Mutating a minibinder against a MaoC-like protein

The binder covers a mixed surface on its target, a MaoC-like protein from Actinomycetes: the exposed edge of a beta strand, the helices beside it and the surrounding loops. The 84-residue binder lays its first strand along that edge and its first helix against the neighbouring helices.

Target sequence: MIGNIEPAAGAEIEPVVLHTDPTRVQRFGATTHNAHRIHYDTAYARAEGLADRVVMAQLHGTLFFRAATRYVGDPDAVLSVGWQNRAPAYVGTTLTVTGTVREVHDDRIVLGLEERDSDGTLCAAGEAVVARR

Starting binder sequence: MEEQEFTIEILGPEGLGVSSEAIEILFAAAAALASVVPEGETEYSAADVVRSLAGLEIEEFKDDRVRIRAIKKGNTYRIIIEFR

Every structure and binding outcome described here is computed, and none is measured. Each mutant is ranked against the baseline, the best design so far. Mutations are always in the binder, and target residues are marked as such.

1. Does A31->L impair binding to the target? Prediction: No, it improves binding. In the first helix, A31 touches only target Q58, whereas leucine also reaches target W83. The larger nonpolar side chain probably fills space beside that ring, although contacts also shift elsewhere along the helix. A31->L enters the baseline.

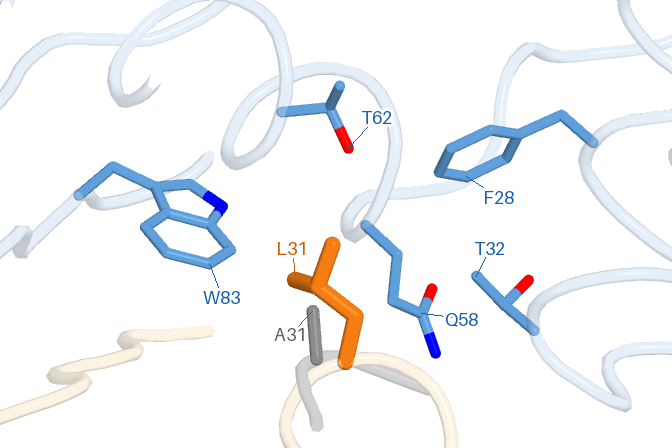
A31->L, with the old side chain in gray, the new one in orange and target F28, T32, Q58, T62 and W83 in blue. Here and below, any dashes link polar atoms that lie close in one sampled model; some don't hold up in repeat predictions, and the text doesn't count them.

2. Will the target be bound less tightly after E24->D and A34->V? Prediction: No, about equally tightly. Both lie in the first helix. E24 rests against target P75, while the shorter aspartate only grazes target F65 and P75. Valine firms up alanine's faint contact with target Q58. The effects may cancel or both be small, and neither mutation is kept.

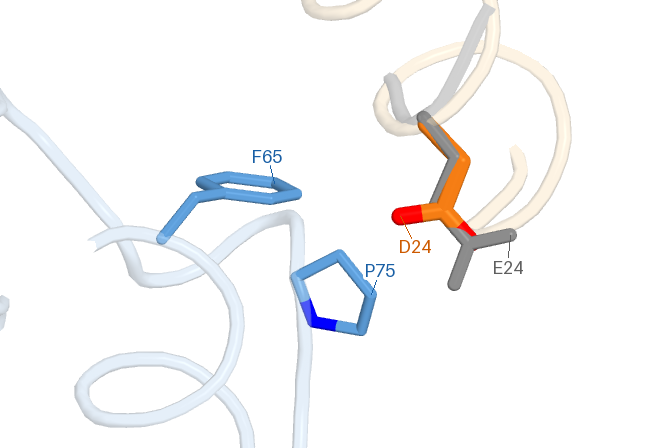
E24->D beside target F65 and P75.

3. Is there any binding benefit from I8->T with L31->T? Prediction: None, the pair is a large liability. In the first strand, T8 keeps the backbone hydrogen bond to target V81 but loses isoleucine's contact with target W83. T31 still touches target Q58 and W83. Small polar side chains probably cover the ring poorly, but the blame cannot be divided between them. The baseline stands.

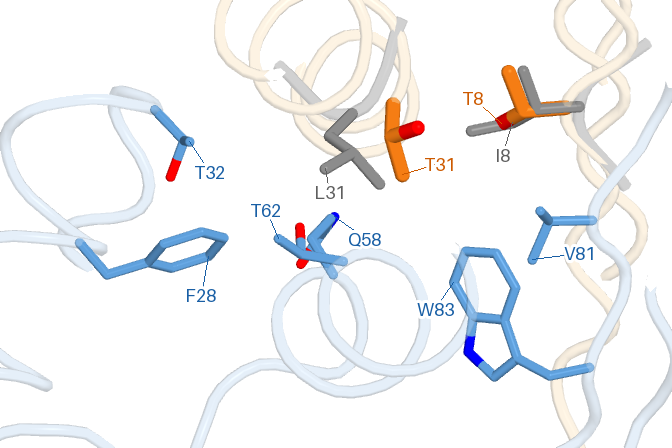
I8->T and L31->T among target F28, T32, Q58, T62, V81 and W83.

4. In what direction, if any, would E5->N with F27->E move binding? Prediction: Steeply downward. On the first strand, N5 keeps the contact with target Q84 and adds a hydrogen bond to it. In the first helix, F27 lies against target G61, F65 and V81, of which glutamate retains only F65. A charge in this nonpolar patch is a plausible cause, though it is not tested alone. Both mutations are dropped.

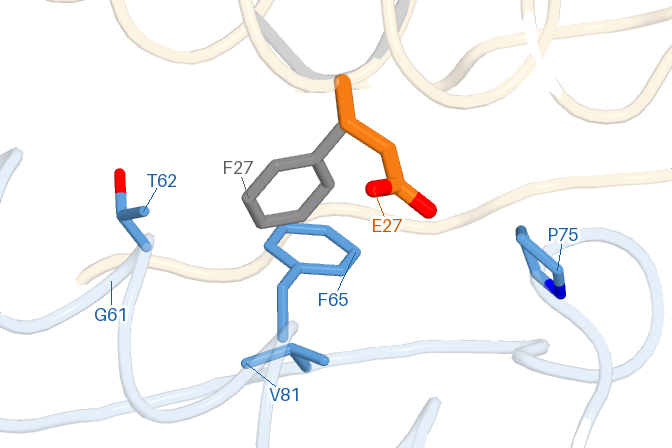
F27->E facing target G61, T62, F65, P75 and V81.

5. Does A32->N weaken binding? Prediction: Yes, severely. This first-helix alanine sits against target T32. Asparagine keeps that contact and adds a hydrogen bond to the same residue's backbone, so the contacts do not explain the loss. An extra hydrogen bond need not make a better design, and A32 stays.

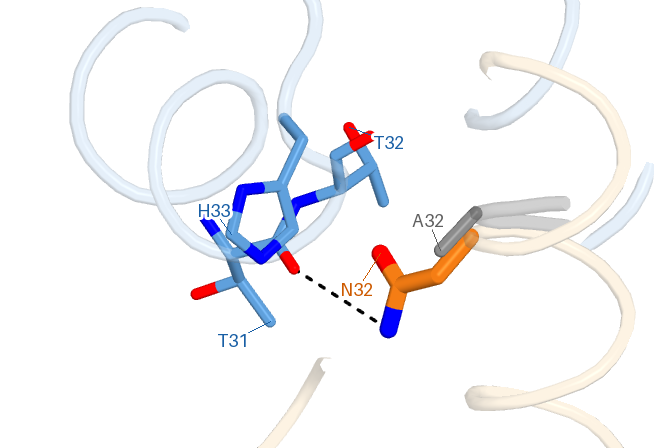
A32->N near target T31, T32 and H33.

6. Will the target be held less tightly after L31->Y? Prediction: Yes, far less tightly. Tyrosine keeps leucine's contacts with target Q58 and W83 and extends to target A57. Among other shifts, binder F6 loses target A57, and binder S20 loses target D74 and P75. The bulky ring may crowd the site and disturb how the binder sits. L31 is retained.

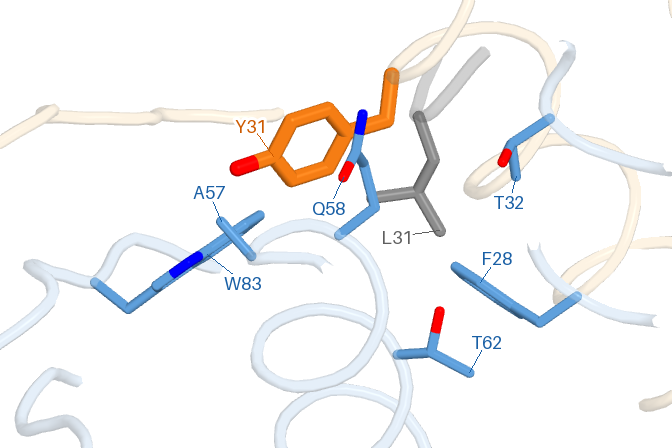
L31->Y among target F28, T32, A57, Q58, T62 and W83.

7. Does I8->M bring any binding benefit? Prediction: None, it carries a heavy cost. The backbone hydrogen bond to target V81 survives, but the contact with target W83 disappears, as it does with threonine. Some first-helix contacts go too. Isoleucine's branched, nonpolar shape seems to matter, since hydrophobic methionine cannot stand in for it. I8 remains.

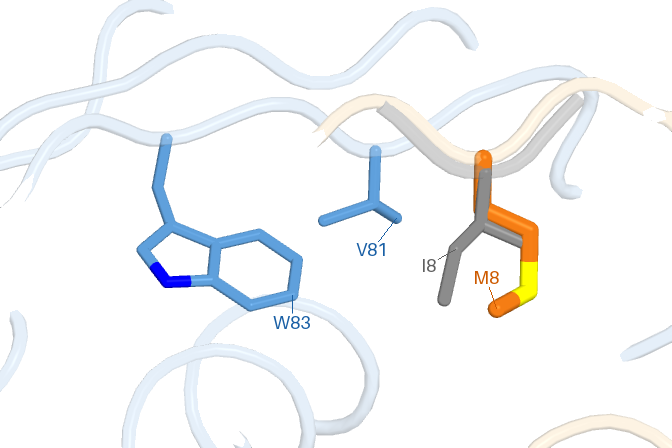
I8->M alongside target V81 and W83.

8. Which way, if at all, would A34->M move binding? Prediction: Upward. From the first helix, alanine only brushes target Q58, while methionine reaches target W83. Its long, flexible side chain probably adds nonpolar cover to a ring that the valine of mutant 2 does not reach. A34->M joins A31->L in the baseline.

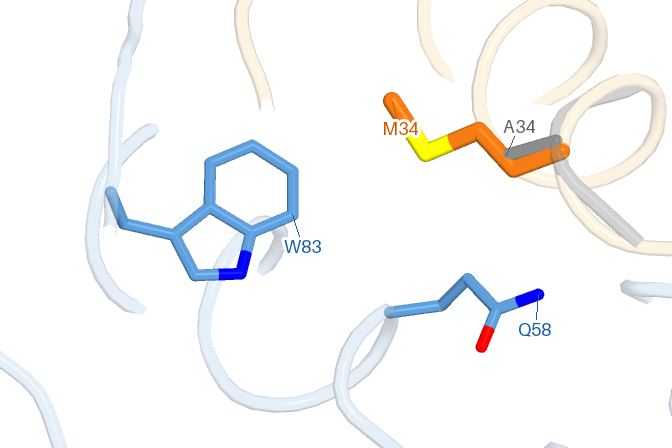
A34->M with target Q58 and W83.

9. Do E3->Y and A32->Y together impair binding? Prediction: No, binding is left essentially intact. In the N-terminal loop, Y3 turns a marginal contact with target Q84 into a solid one, and Y32 trades target T32 for target H33. Nearby contacts are both gained and lost. Position 32 can apparently hold a large residue in this pairing, so size alone is unlikely to explain the asparagine result. Neither mutation is kept.

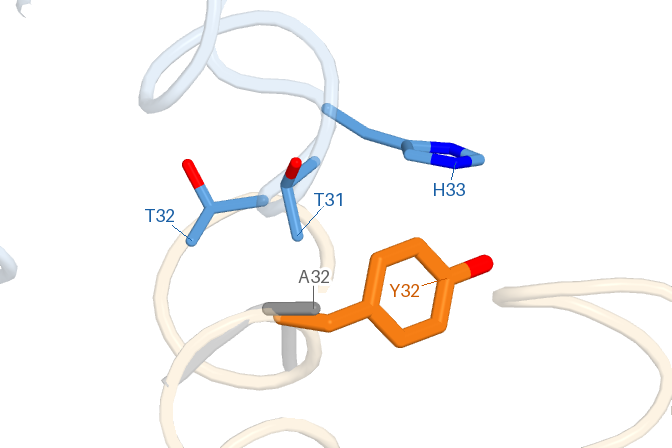
A32->Y near target T31, T32 and H33.

10. Will the target be bound less tightly after E5->T? Prediction: No, about as tightly as before. Glutamate leans on target Q84 from the first strand, and threonine hydrogen-bonds to it instead. Binder M1 also picks up target P88. Either polar side chain appears to suit the neighbouring glutamine, and the baseline keeps E5.

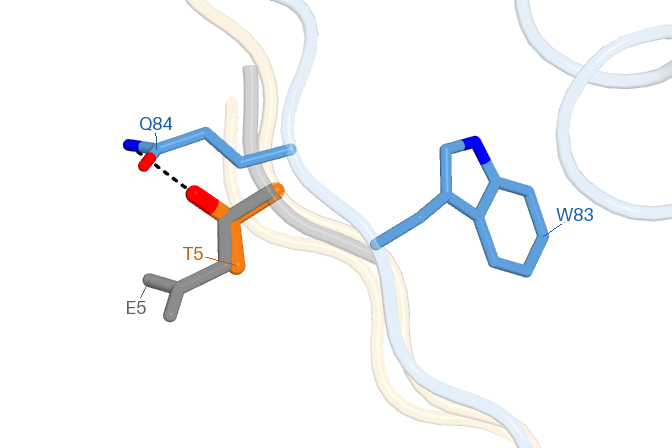
E5->T beside target W83 and Q84.

11. Is there any binding benefit from L53->F? Prediction: No benefit, no harm. In the second helix, both residues lie against target H33 and hydrogen-bond to it through their own backbone. That bond needs no particular side chain, and the ring seems to add little over leucine. L53 stays.

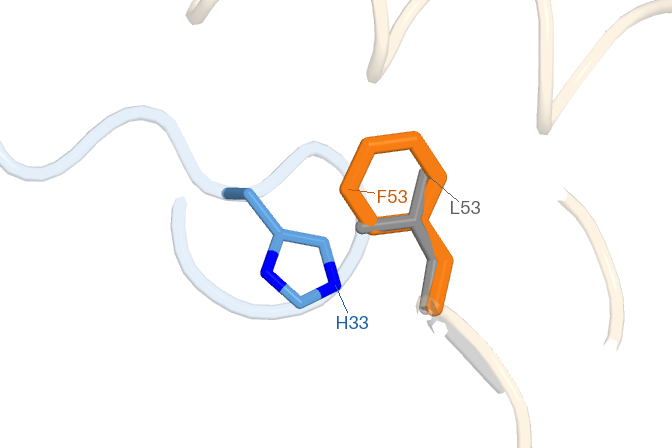
L53->F next to target H33.

12. In what direction, if any, would S20->R move binding? Prediction: It stays about where it is. This first-helix serine touches target P75 and hydrogen-bonds to target D74. Arginine keeps the proline contact but loses the bond, and forms no salt bridge in its place. The bond looks dispensable, and the baseline is unchanged.

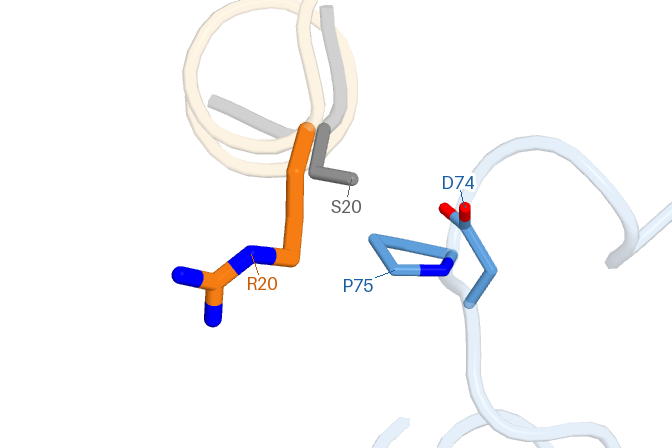
S20->R by target D74 and P75.

13. Do E3->V and P13->K impair binding? Prediction: No, they improve it. P13, in a loop, has no stable contact with the target, whereas lysine forms a salt bridge with target D76 and a hydrogen bond to its backbone. V3 settles against target Q84, which glutamate only skims. Binder E2 and Q4 gain backbone hydrogen bonds to target N85, while Q4 loses its side-chain bond. Charge pairing and a better-seated N-terminus may both help, but neither mutation is tested alone. Both enter the baseline.

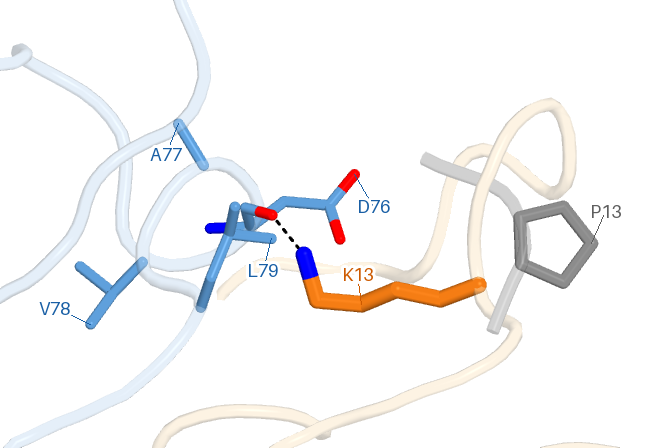
P13->K with target D76, A77, V78 and L79.

14. Will the target be held less tightly after Q4->E? Prediction: No, about equally tightly. At the start of the first strand, glutamine and glutamate both hydrogen-bond to target N85 through their backbone, which probably explains why the added charge matters little. Q4 is retained.

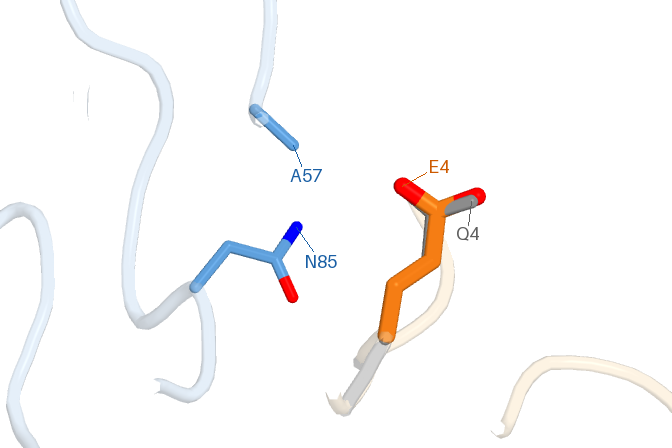
Q4->E near target A57 and N85.

15. Does binding gain anything from Q4->H? Prediction: No real gain, and no harm. The backbone bonds to target N85 persist, and binder M1 adds contacts with target N85 and A87 to no evident effect. Position 4 again seems to work through its main chain, and the baseline stands.

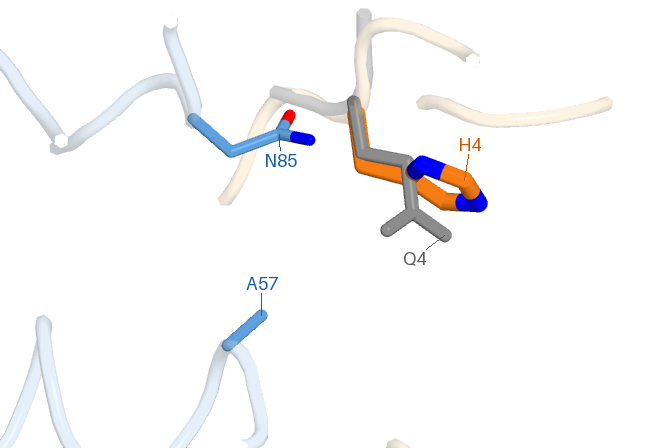
Q4->H near target A57 and N85.

16. Which way, if at all, would S35->K move binding? Prediction: Downward. In the first helix, serine touches target N34 and hydrogen-bonds to target Q58 and the backbone of target T32. Lysine lies against target N34 and Q58 but makes neither bond. A short hydroxyl side chain probably fits this polar niche better than a long, charged one. S35 stays.

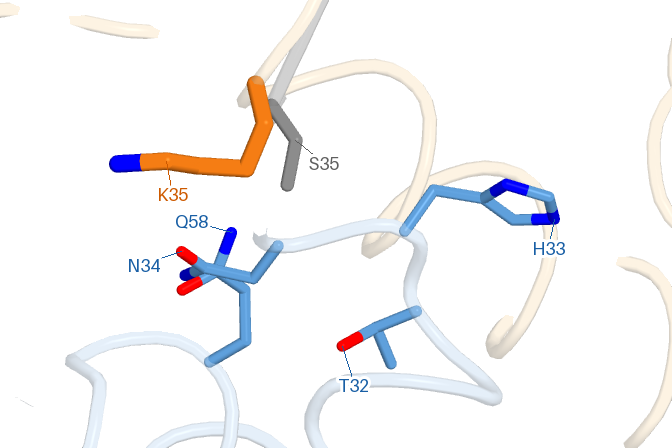
S35->K among target T32, H33, N34 and Q58.

The best design of the series carries E3->V, P13->K, A31->L and A34->M. It ranks far above the start, and its interface is predicted with confidence.

Final binder sequence: MEVQEFTIEILGKEGLGVSSEAIEILFAAALALMSVVPEGETEYSAADVVRSLAGLEIEEFKDDRVRIRAIKKGNTYRIIIEFR

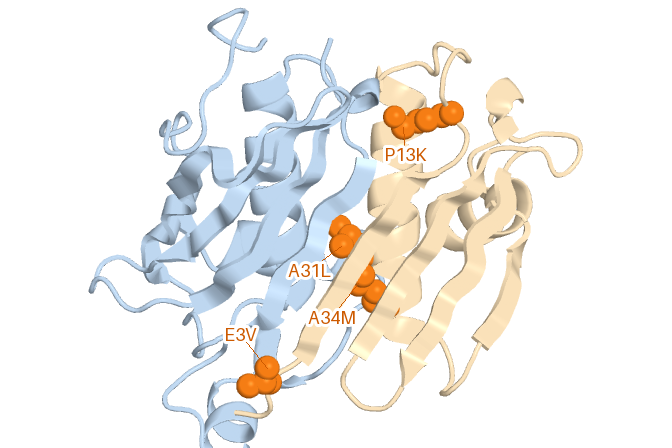
The final complex, with the target in pale blue, the binder in pale orange and the side chains that differ from the start as orange spheres.

For this target, the predictions favor a binder strand whose backbone at positions 4, 6, 8 and 10 pairs with target N85, W83, V81 and L79. They also favor nonpolar side chains gathered around target W83: phenylalanine at 6, branched isoleucine at 8, medium-sized leucine at 31 and long methionine at 34. Nearby, aromatic F27 of the binder covers target G61, F65 and V81.

Around this core, the predictions favor a small hydrogen-bonding residue at binder position 35, and a lysine at 13 facing target D76, tested only together with valine at 3. Binder positions 4, 5, 20 and 53 accept the substitutions tried there singly, without predicted gain. The changes to avoid are methionine at 8, tyrosine at 31, asparagine at 32 and lysine at 35. On the less direct evidence of paired mutations, the predictions also disfavor threonines at 8 and 31 and a negative charge at 27.